# Editing a minibinder against a bacterial nuclease domain

The target is a bacterial protein containing a Phage-Barnase-EndoU-ColicinE5/D-RelE like nuclease 2 domain. Its binding site combines strands, loops and helices, and the binder is a helical protein of 69 residues.

Target sequence: MPFNKLKKYPDLLDIAFMSDRDRNNSLRGIFDRDITDNPDFIFRGKRIYPLKSDGVLDMDREFTHLTTEEIEIEEDGKKVKHRVFDIHRSQRLHWIRPHIEEKIDDSVIIFSATERDKKARKDVIKTYIYNKTHKYVIVLESQHGNSKGYFLLTAYYLNRGYGEKAILKKYRKRLPQIL

Starting binder: MSELEKLKKVLGSGNILQLKAIKKFEKRFKKKGMAEIFEEAVKKAIELFLNGQIESVEIEKILEKAEKQ

Modelled complex:
């Protein structure tokens, strides 16, 4: 069986038909190599951090957001949000690092935009790394105006045309600088 | 491994309601003598989904179309 740690962009991880246990272990190994245990997880000189829970960095929450998607299901007539495995983002987990390092020889658009965070009731700056060739998006949140780093918010595959329209709408409102 | 078992891995085991709906299709196809058609339709749906040509919600539409033929 090919080792997924040897897979390189633009190849996909070979995980589709593994057991849930083996697949999770393989994905955790990639996550640890590229993010958890990577002292150089840096975009343009600034450190990238995982999401926080209760003010504390939470690697498990980050891993979950990078390997699952939120869906709505109906239970007893109510819509309930639930996270399920997402093969598309999971197969591309190892793509994050080379995009952050800007080592991609494909059509990649990088831009920043101000967006309203309704939950926090504040404006935040998000930086998008959008690979048009492979329909892949990494979303970072810039920390403060004089940023000391980024949070890695998500990374996902644009399945069919709806997602690209949303990204291009944000691109038209881009800031003059990548922050 | 059956194509339905492959689909369960691809969609993730937590996708319970969709997998339950697809199992109901399997039962109907089998009663109609269309078990091989079901396997072929699911195999095609997996290929299209992994290739990014369809979304997961479209898998049931593929089965509906195959059932009517």
């Amino acid at each position: 069986m090919p080792f997924n740690k040897l897979k390189k962009y633009p190849d996909l991880l070979d995980i589709a038909f593994m057991s849930d246990r083996d697949r999770n272990n393989s994905l955790r190994g990639i996550f640890d190599r590229d993010i958890t245990d990577n002292p150089d997880f840096i975009f343009r000189g600034k450190r990238i951090y995982p999401l926080k829970s209760d003010g504390v960095l939470d690697m498990d929450r980050e891993f979950t957001h990078l390997t699952t998607e939120e869906i709505e299901i109906e239970e007893d007539g109510k819509k309930v949000k639930h996270r399920v495995f997402d093969i598309h983002r999971s197969q591309r987990l190892h793509w994050i690092r080379p995009h952050i390092e800007e080592k991609i020889d494909d059509s990649v658009i990088i831009f920043s935009a101000t967006e309203r965070d309704k939950k926090a009731r504040k404006d935040v700056i998000k930086t998008y790394i959008y690979n048009k060739t492979h329909k892949y998006v990494i979303v970072l949140e810039s920390q403060h105006g004089n940023s000391k780093g980024y949070f890695l918010l998500t990374a996902y595959y644009l399945n069919r045309g709806y997602g690209e329209k949303a990204i291009l709408k944000k691109y038209r409102k881009r800031l003059p600088q990548i922050l | 491994m059956s194509e339905l078992e492959k689909l369960k891995k691809v969609l993730g085991s937590g996708n319970i309601l969709q997998l339950k709906a697809i199992k109901k299709f399997e039962k109907r196809f089998k009663k109609k003598g269309m078990a091989e058609i079901f396997e072929e339709a699911v195999k095609k749906a997996i290929e299209l989904f992994l290739n990014g040509q369809i979304e997961s919600v479209e898998i049931e539409k593929i089965l509906e179309k195959a059932e009517k033929q």

All structures and binding outcomes here are computed predictions, not measurements.

## Trial 1: Position 56

Q: What does S to Q at binder position 56 do?

A: It ranks better than the start and becomes the running best. Neither side chain holds a steady target contact from this spot in helix 4, so the contacts leave the gain unexplained.

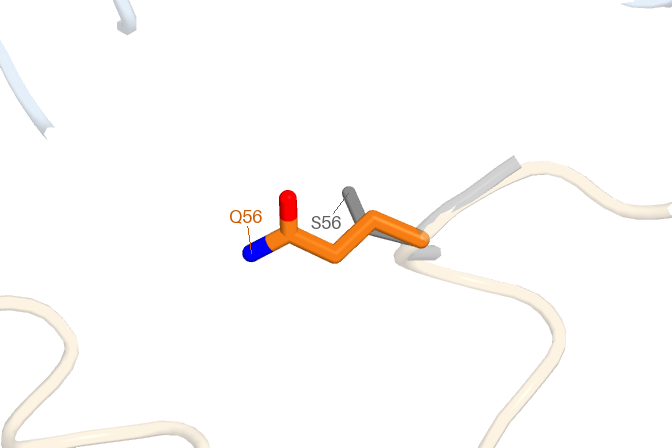
The S to Q edit at position 56, with old side chain gray and new orange; target residues, blue in close-ups, are too distant to appear. Here and below, any dashes link polar atoms that lie close in one sampled model; the text follows the consensus of the predictions, so the two can differ.

## Trial 2: Positions 37 and 49

Q: How do I to V at position 37 and F to Y at position 49 fare together?

A: The pair ranks better and is carried forward. In helix 3, neither residue at 37 engages the target. Y49, like the phenylalanine, rests against target I87 and H88 and hydrogen-bonds to H88 through its backbone. Elsewhere, binder S13 adds a backbone hydrogen bond to target D20, and binder N15 meets target V84. Neither edit can be credited alone.

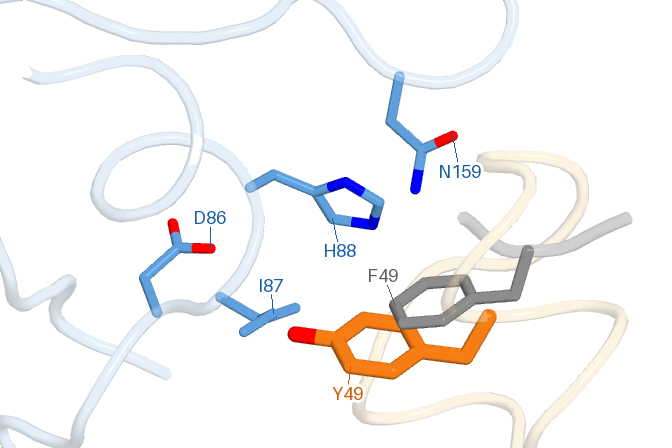
F to Y at position 49, with target D86, I87, H88 and N159.

## Trial 3: Positions 15 and 50

Q: What about N to Q at position 15 with L to M at position 50?

A: This ranks far worse, and both are dropped. Loop residue 15 still touches target V84, and helix 3 residue 50 still touches target I87, but binder S13 loses its backbone bond to target D20. The longer side chains may fit less well, though the responsible edit is unknown.

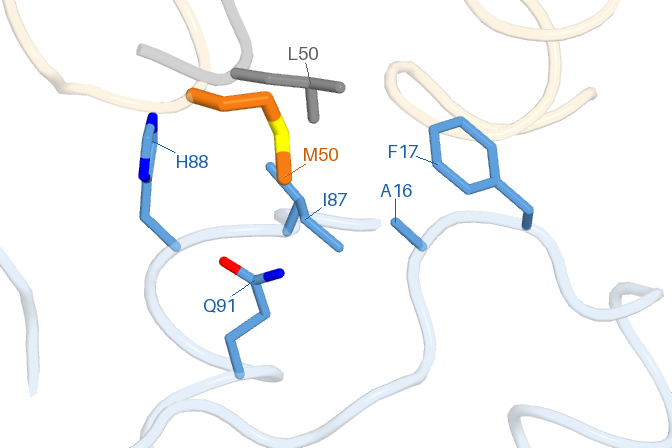
L to M at position 50, with target A16, F17, I87, H88 and Q91.

## Trial 4: Position 58

Q: Does E to Q at position 58 matter?

A: The rank hardly moves, so E58 stays. This helix 4 glutamate starts out in a salt bridge with target R160 but only grazes it in the running best. Glutamine makes no steady contact, suggesting the charge contributes little.

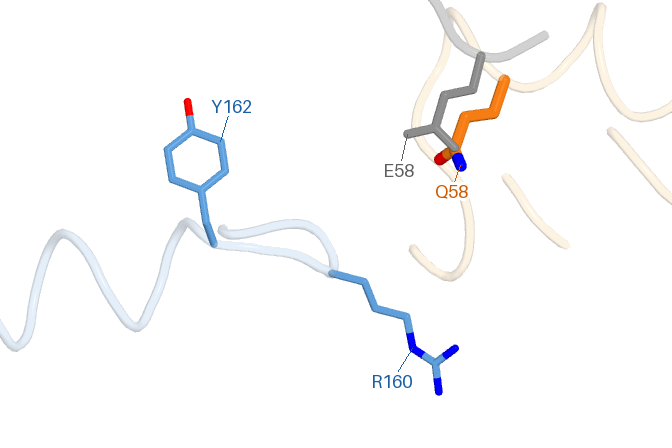
E to Q at position 58, with target R160 and Y162.

## Trial 5: Positions 17 and 58

Q: What follows from L to F at position 17 with E to A at position 58?

A: The design ranks worse and is set aside. In helix 2, the leucine lies against target I73, while phenylalanine also reaches E75. A58 loses the faint contact with target R160. Trial 4 tolerates that loss, so the bulky ring is a suspect, but alanine is not tested alone.

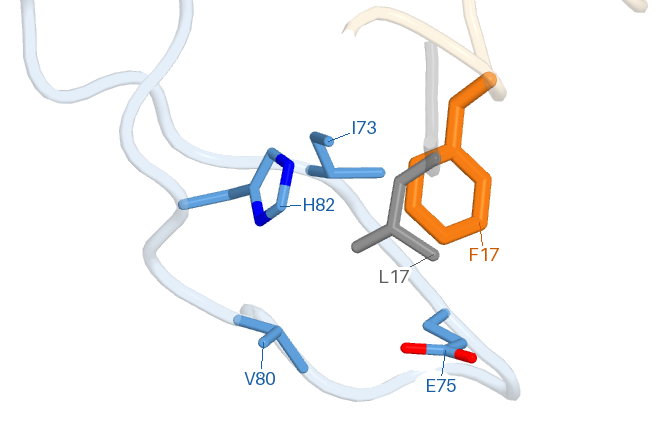
L to F at position 17, with target I73, E75, V80 and H82.

## Trial 6: Position 9

Q: What happens with K to R at position 9?

A: Arginine ranks better and joins the running best. Both residues, in helix 1, lie against target F17, hydrogen-bond to its backbone, and use their own backbone to bond with target R23. Arginine also contacts target M18. Its broad tip, rich in hydrogen-bond donors, may suit this loop better.

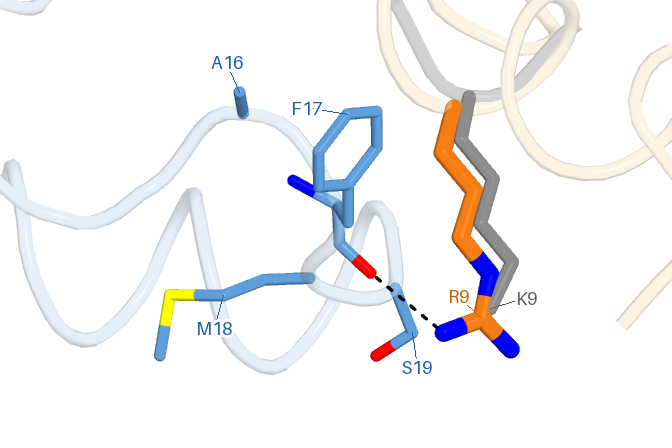
K to R at position 9, with target A16, F17, M18 and S19.

## Trial 7: Position 9

Q: And R to M at position 9?

A: Methionine ranks worse, so R9 remains. It preserves the contacts with target F17, M18 and R23, except the hydrogen bond to the F17 backbone, which its side chain cannot donate. Binder L50 gains contact with F17, while binder I46 loses it and V10 leaves target A16. Nonpolar packing alone seems insufficient here.

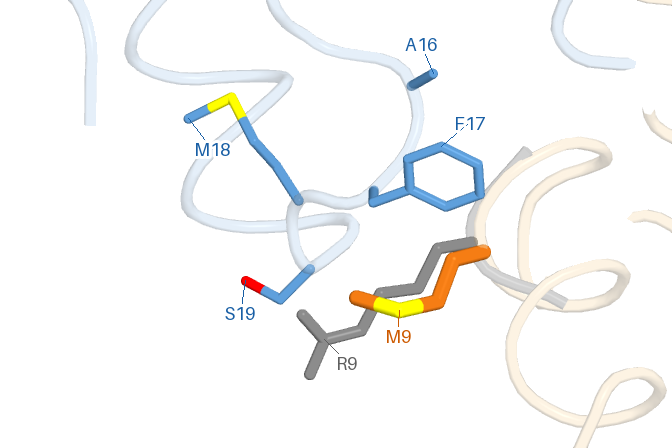
R to M at position 9, with target A16, F17, M18 and S19.

## Trial 8: Positions 14 and 17

Q: How do G to S at position 14 and L to V at position 17 compare?

A: They rank about level with the running best and are not kept. Either loop residue at 14 merely brushes target D20. L17 here touches target I73, E75 and H82, whereas the smaller valine keeps only I73. The extra reach may be dispensable, unless the edits offset each other.

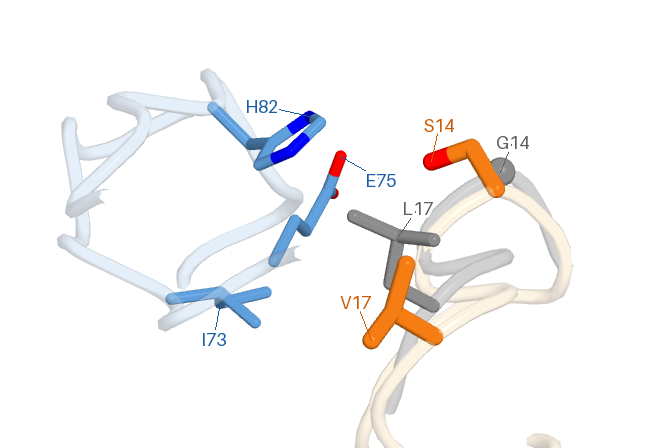
L to V at position 17 and G to S at position 14, with target I73, E75 and H82.

## Trial 9: Position 60

Q: What comes of E to K at position 60?

A: The charge reversal ranks better and is adopted. Neither residue contacts the target steadily from helix 4. However, binder Q18 now settles against target I71 and I73, and binder Q56 hydrogen-bonds to target E69, while V10 loses target A16. The effect looks indirect: added positive charge may ease the approach to this acidic strand.

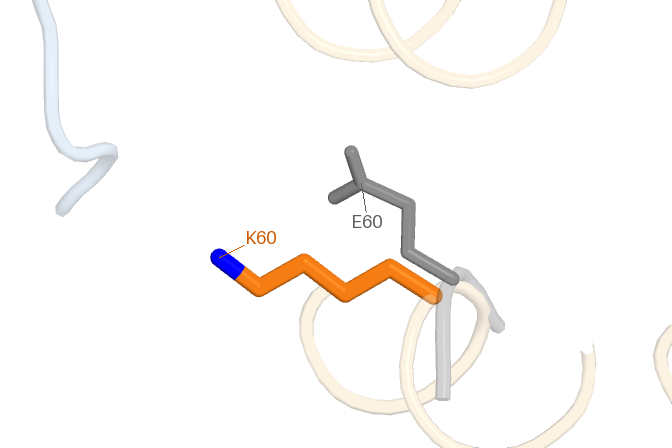
E to K at position 60, with no target residue near enough to draw.

## Trial 10: Position 26

Q: Does E to Q at position 26 shift anything?

A: The ranking is essentially unchanged, and E26 stays. Neither residue in this part of helix 2 has a lasting target contact, so removing negative charge evidently does not help everywhere.

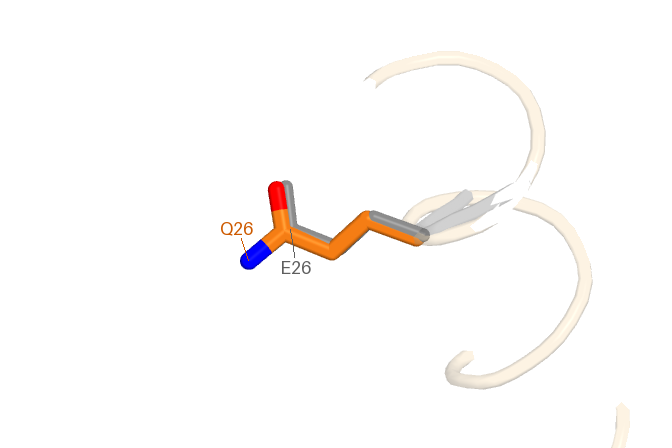
E to Q at position 26, with no target residue near enough to draw.

## Trial 11: Position 51

Q: What does N to V at position 51 bring?

A: It ranks about the same and is not retained. The helix 3 asparagine has no steady target partner, and valine only skims target Y157, probably too lightly to bury much nonpolar surface.

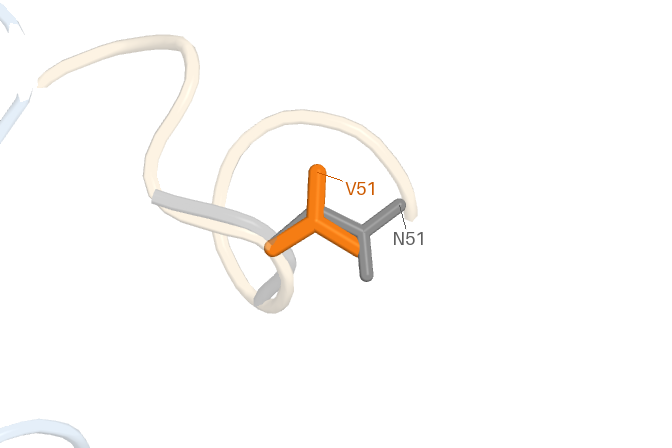
N to V at position 51, with no target residue near enough to draw.

## Trial 12: Position 55

Q: How does E to Y at position 55 fare?

A: There is no clear change in rank, so E55 remains. The loop glutamate leans on target N159. Tyrosine keeps that contact, adds target R160 and hydrogen-bonds to the N159 backbone, yet these additions bring no predicted gain.

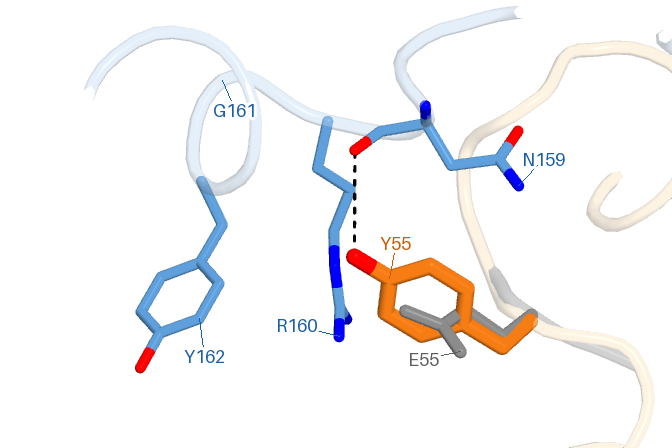
E to Y at position 55, with target N159, R160, G161 and Y162.

## Trial 13: Positions 23 and 55

Q: What about K to E at position 23 with E to D at position 55?

A: The result is roughly a tie, and neither is kept. Binder position 23, in helix 2, makes no steady target contact either way. The shorter D55 trades packing against target N159 for a hydrogen bond to it, again suggesting a tolerant position.

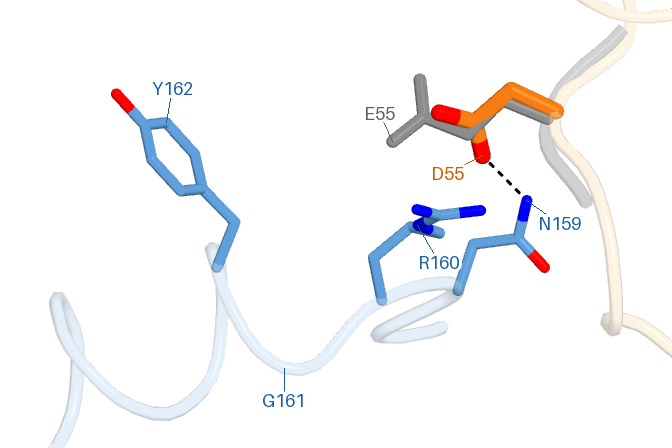
E to D at position 55, with target N159, R160, G161 and Y162.

## Trial 14: Position 9

Q: What is the effect of R to V at position 9?

A: Valine ranks worse and is discarded. It retains packing with target F17 and the backbone bond to target R23, but cannot hydrogen-bond to the F17 backbone. Binder K6 and I46 also lose F17. A new salt bridge from binder K20 to target E75 apparently fails to compensate.

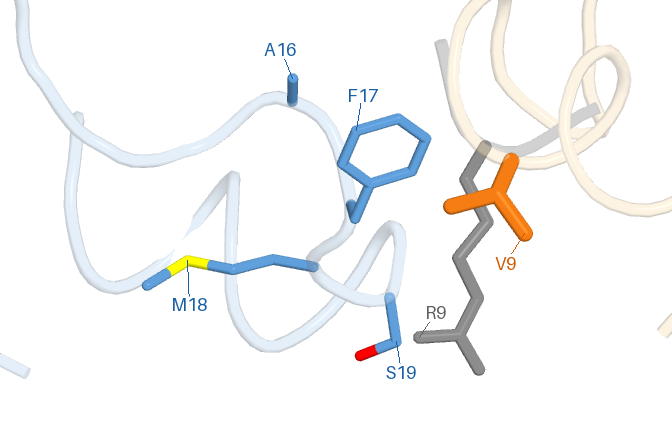
R to V at position 9, with target A16, F17, M18 and S19.

## Trial 15: Position 9

Q: How does R to D at position 9 compare?

A: This ranks worse, leaving R9 in place. Aspartate still touches target F17 and bonds to R23 through its backbone, but its carboxylate cannot donate to the F17 backbone. That missing bond, shared with methionine and valine, is a likely cause.

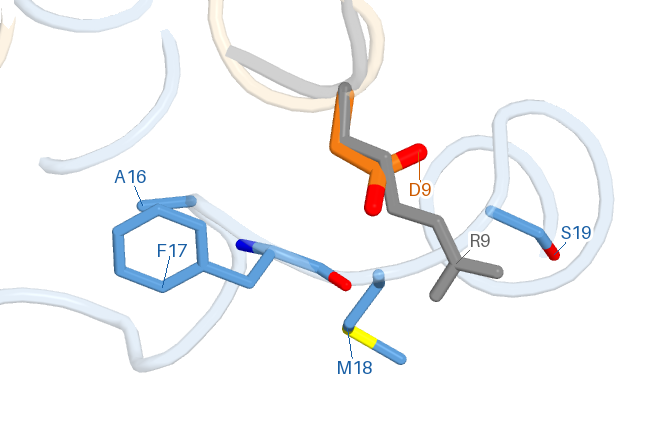
R to D at position 9, with target A16, F17, M18 and S19.

## Trial 16: Position 15

Q: What does N to F at position 15 do?

A: It ranks about the same, so N15 stays. Phenylalanine gives up the contact with target V84. Binder S13 swaps both bonds to target D20 for one to the target F85 backbone, Q18 loses target I71, and V10 regains target A16. These changes may balance, and they suggest the lost D20 bond alone does not explain trial 3.

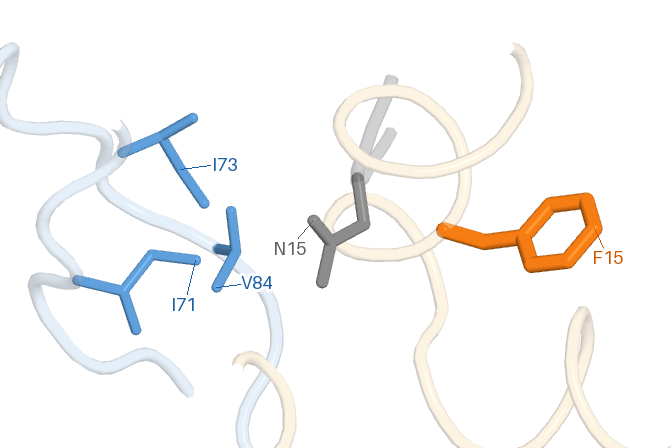
N to F at position 15, with target I71, I73 and V84.

## The best design

The best design comes from trial 9 and ranks far better than the start, with a confidently predicted interface. It carries K to R at position 9, I to V at 37, F to Y at 49, S to Q at 56 and E to K at 60.

Final binder: MSELEKLKRVLGSGNILQLKAIKKFEKRFKKKGMAEVFEEAVKKAIELYLNGQIEQVEIKKILEKAEKQ

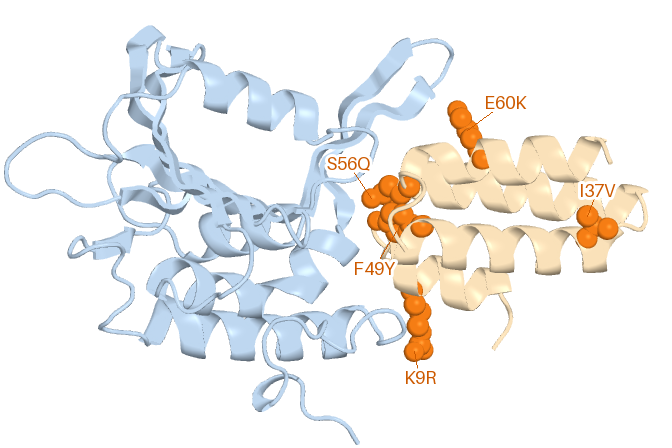
The final complex, with target pale blue, binder pale orange and side chains differing from the start as orange spheres.

## What this target wants

The predictions favor a long, positively charged hydrogen-bond donor at binder position 9, with arginine the best tried. It engages target F17, which binder K6, V10 and I46 also surround.

Binder Y49 and L50 supply aromatic and aliphatic packing around target I87, with Y49 also holding H88. In a binder loop, small polar S13 bonds to target D20, and N15 touches V84. Along the target strands, binder L17 meets H82, while Q18, Q56 and V57 cover I71. Glutamine is favored at 56, where it ultimately bonds to target E69 and the F85 backbone, and lysine at 60 appears to help indirectly.

The edits tried at binder positions 26, 51 and 55, and glutamine at 58, make little predicted difference. The predictions argue against methionine, valine or aspartate at 9, against phenylalanine at 17 paired with alanine at 58, and most strongly against glutamine at 15 paired with methionine at 50.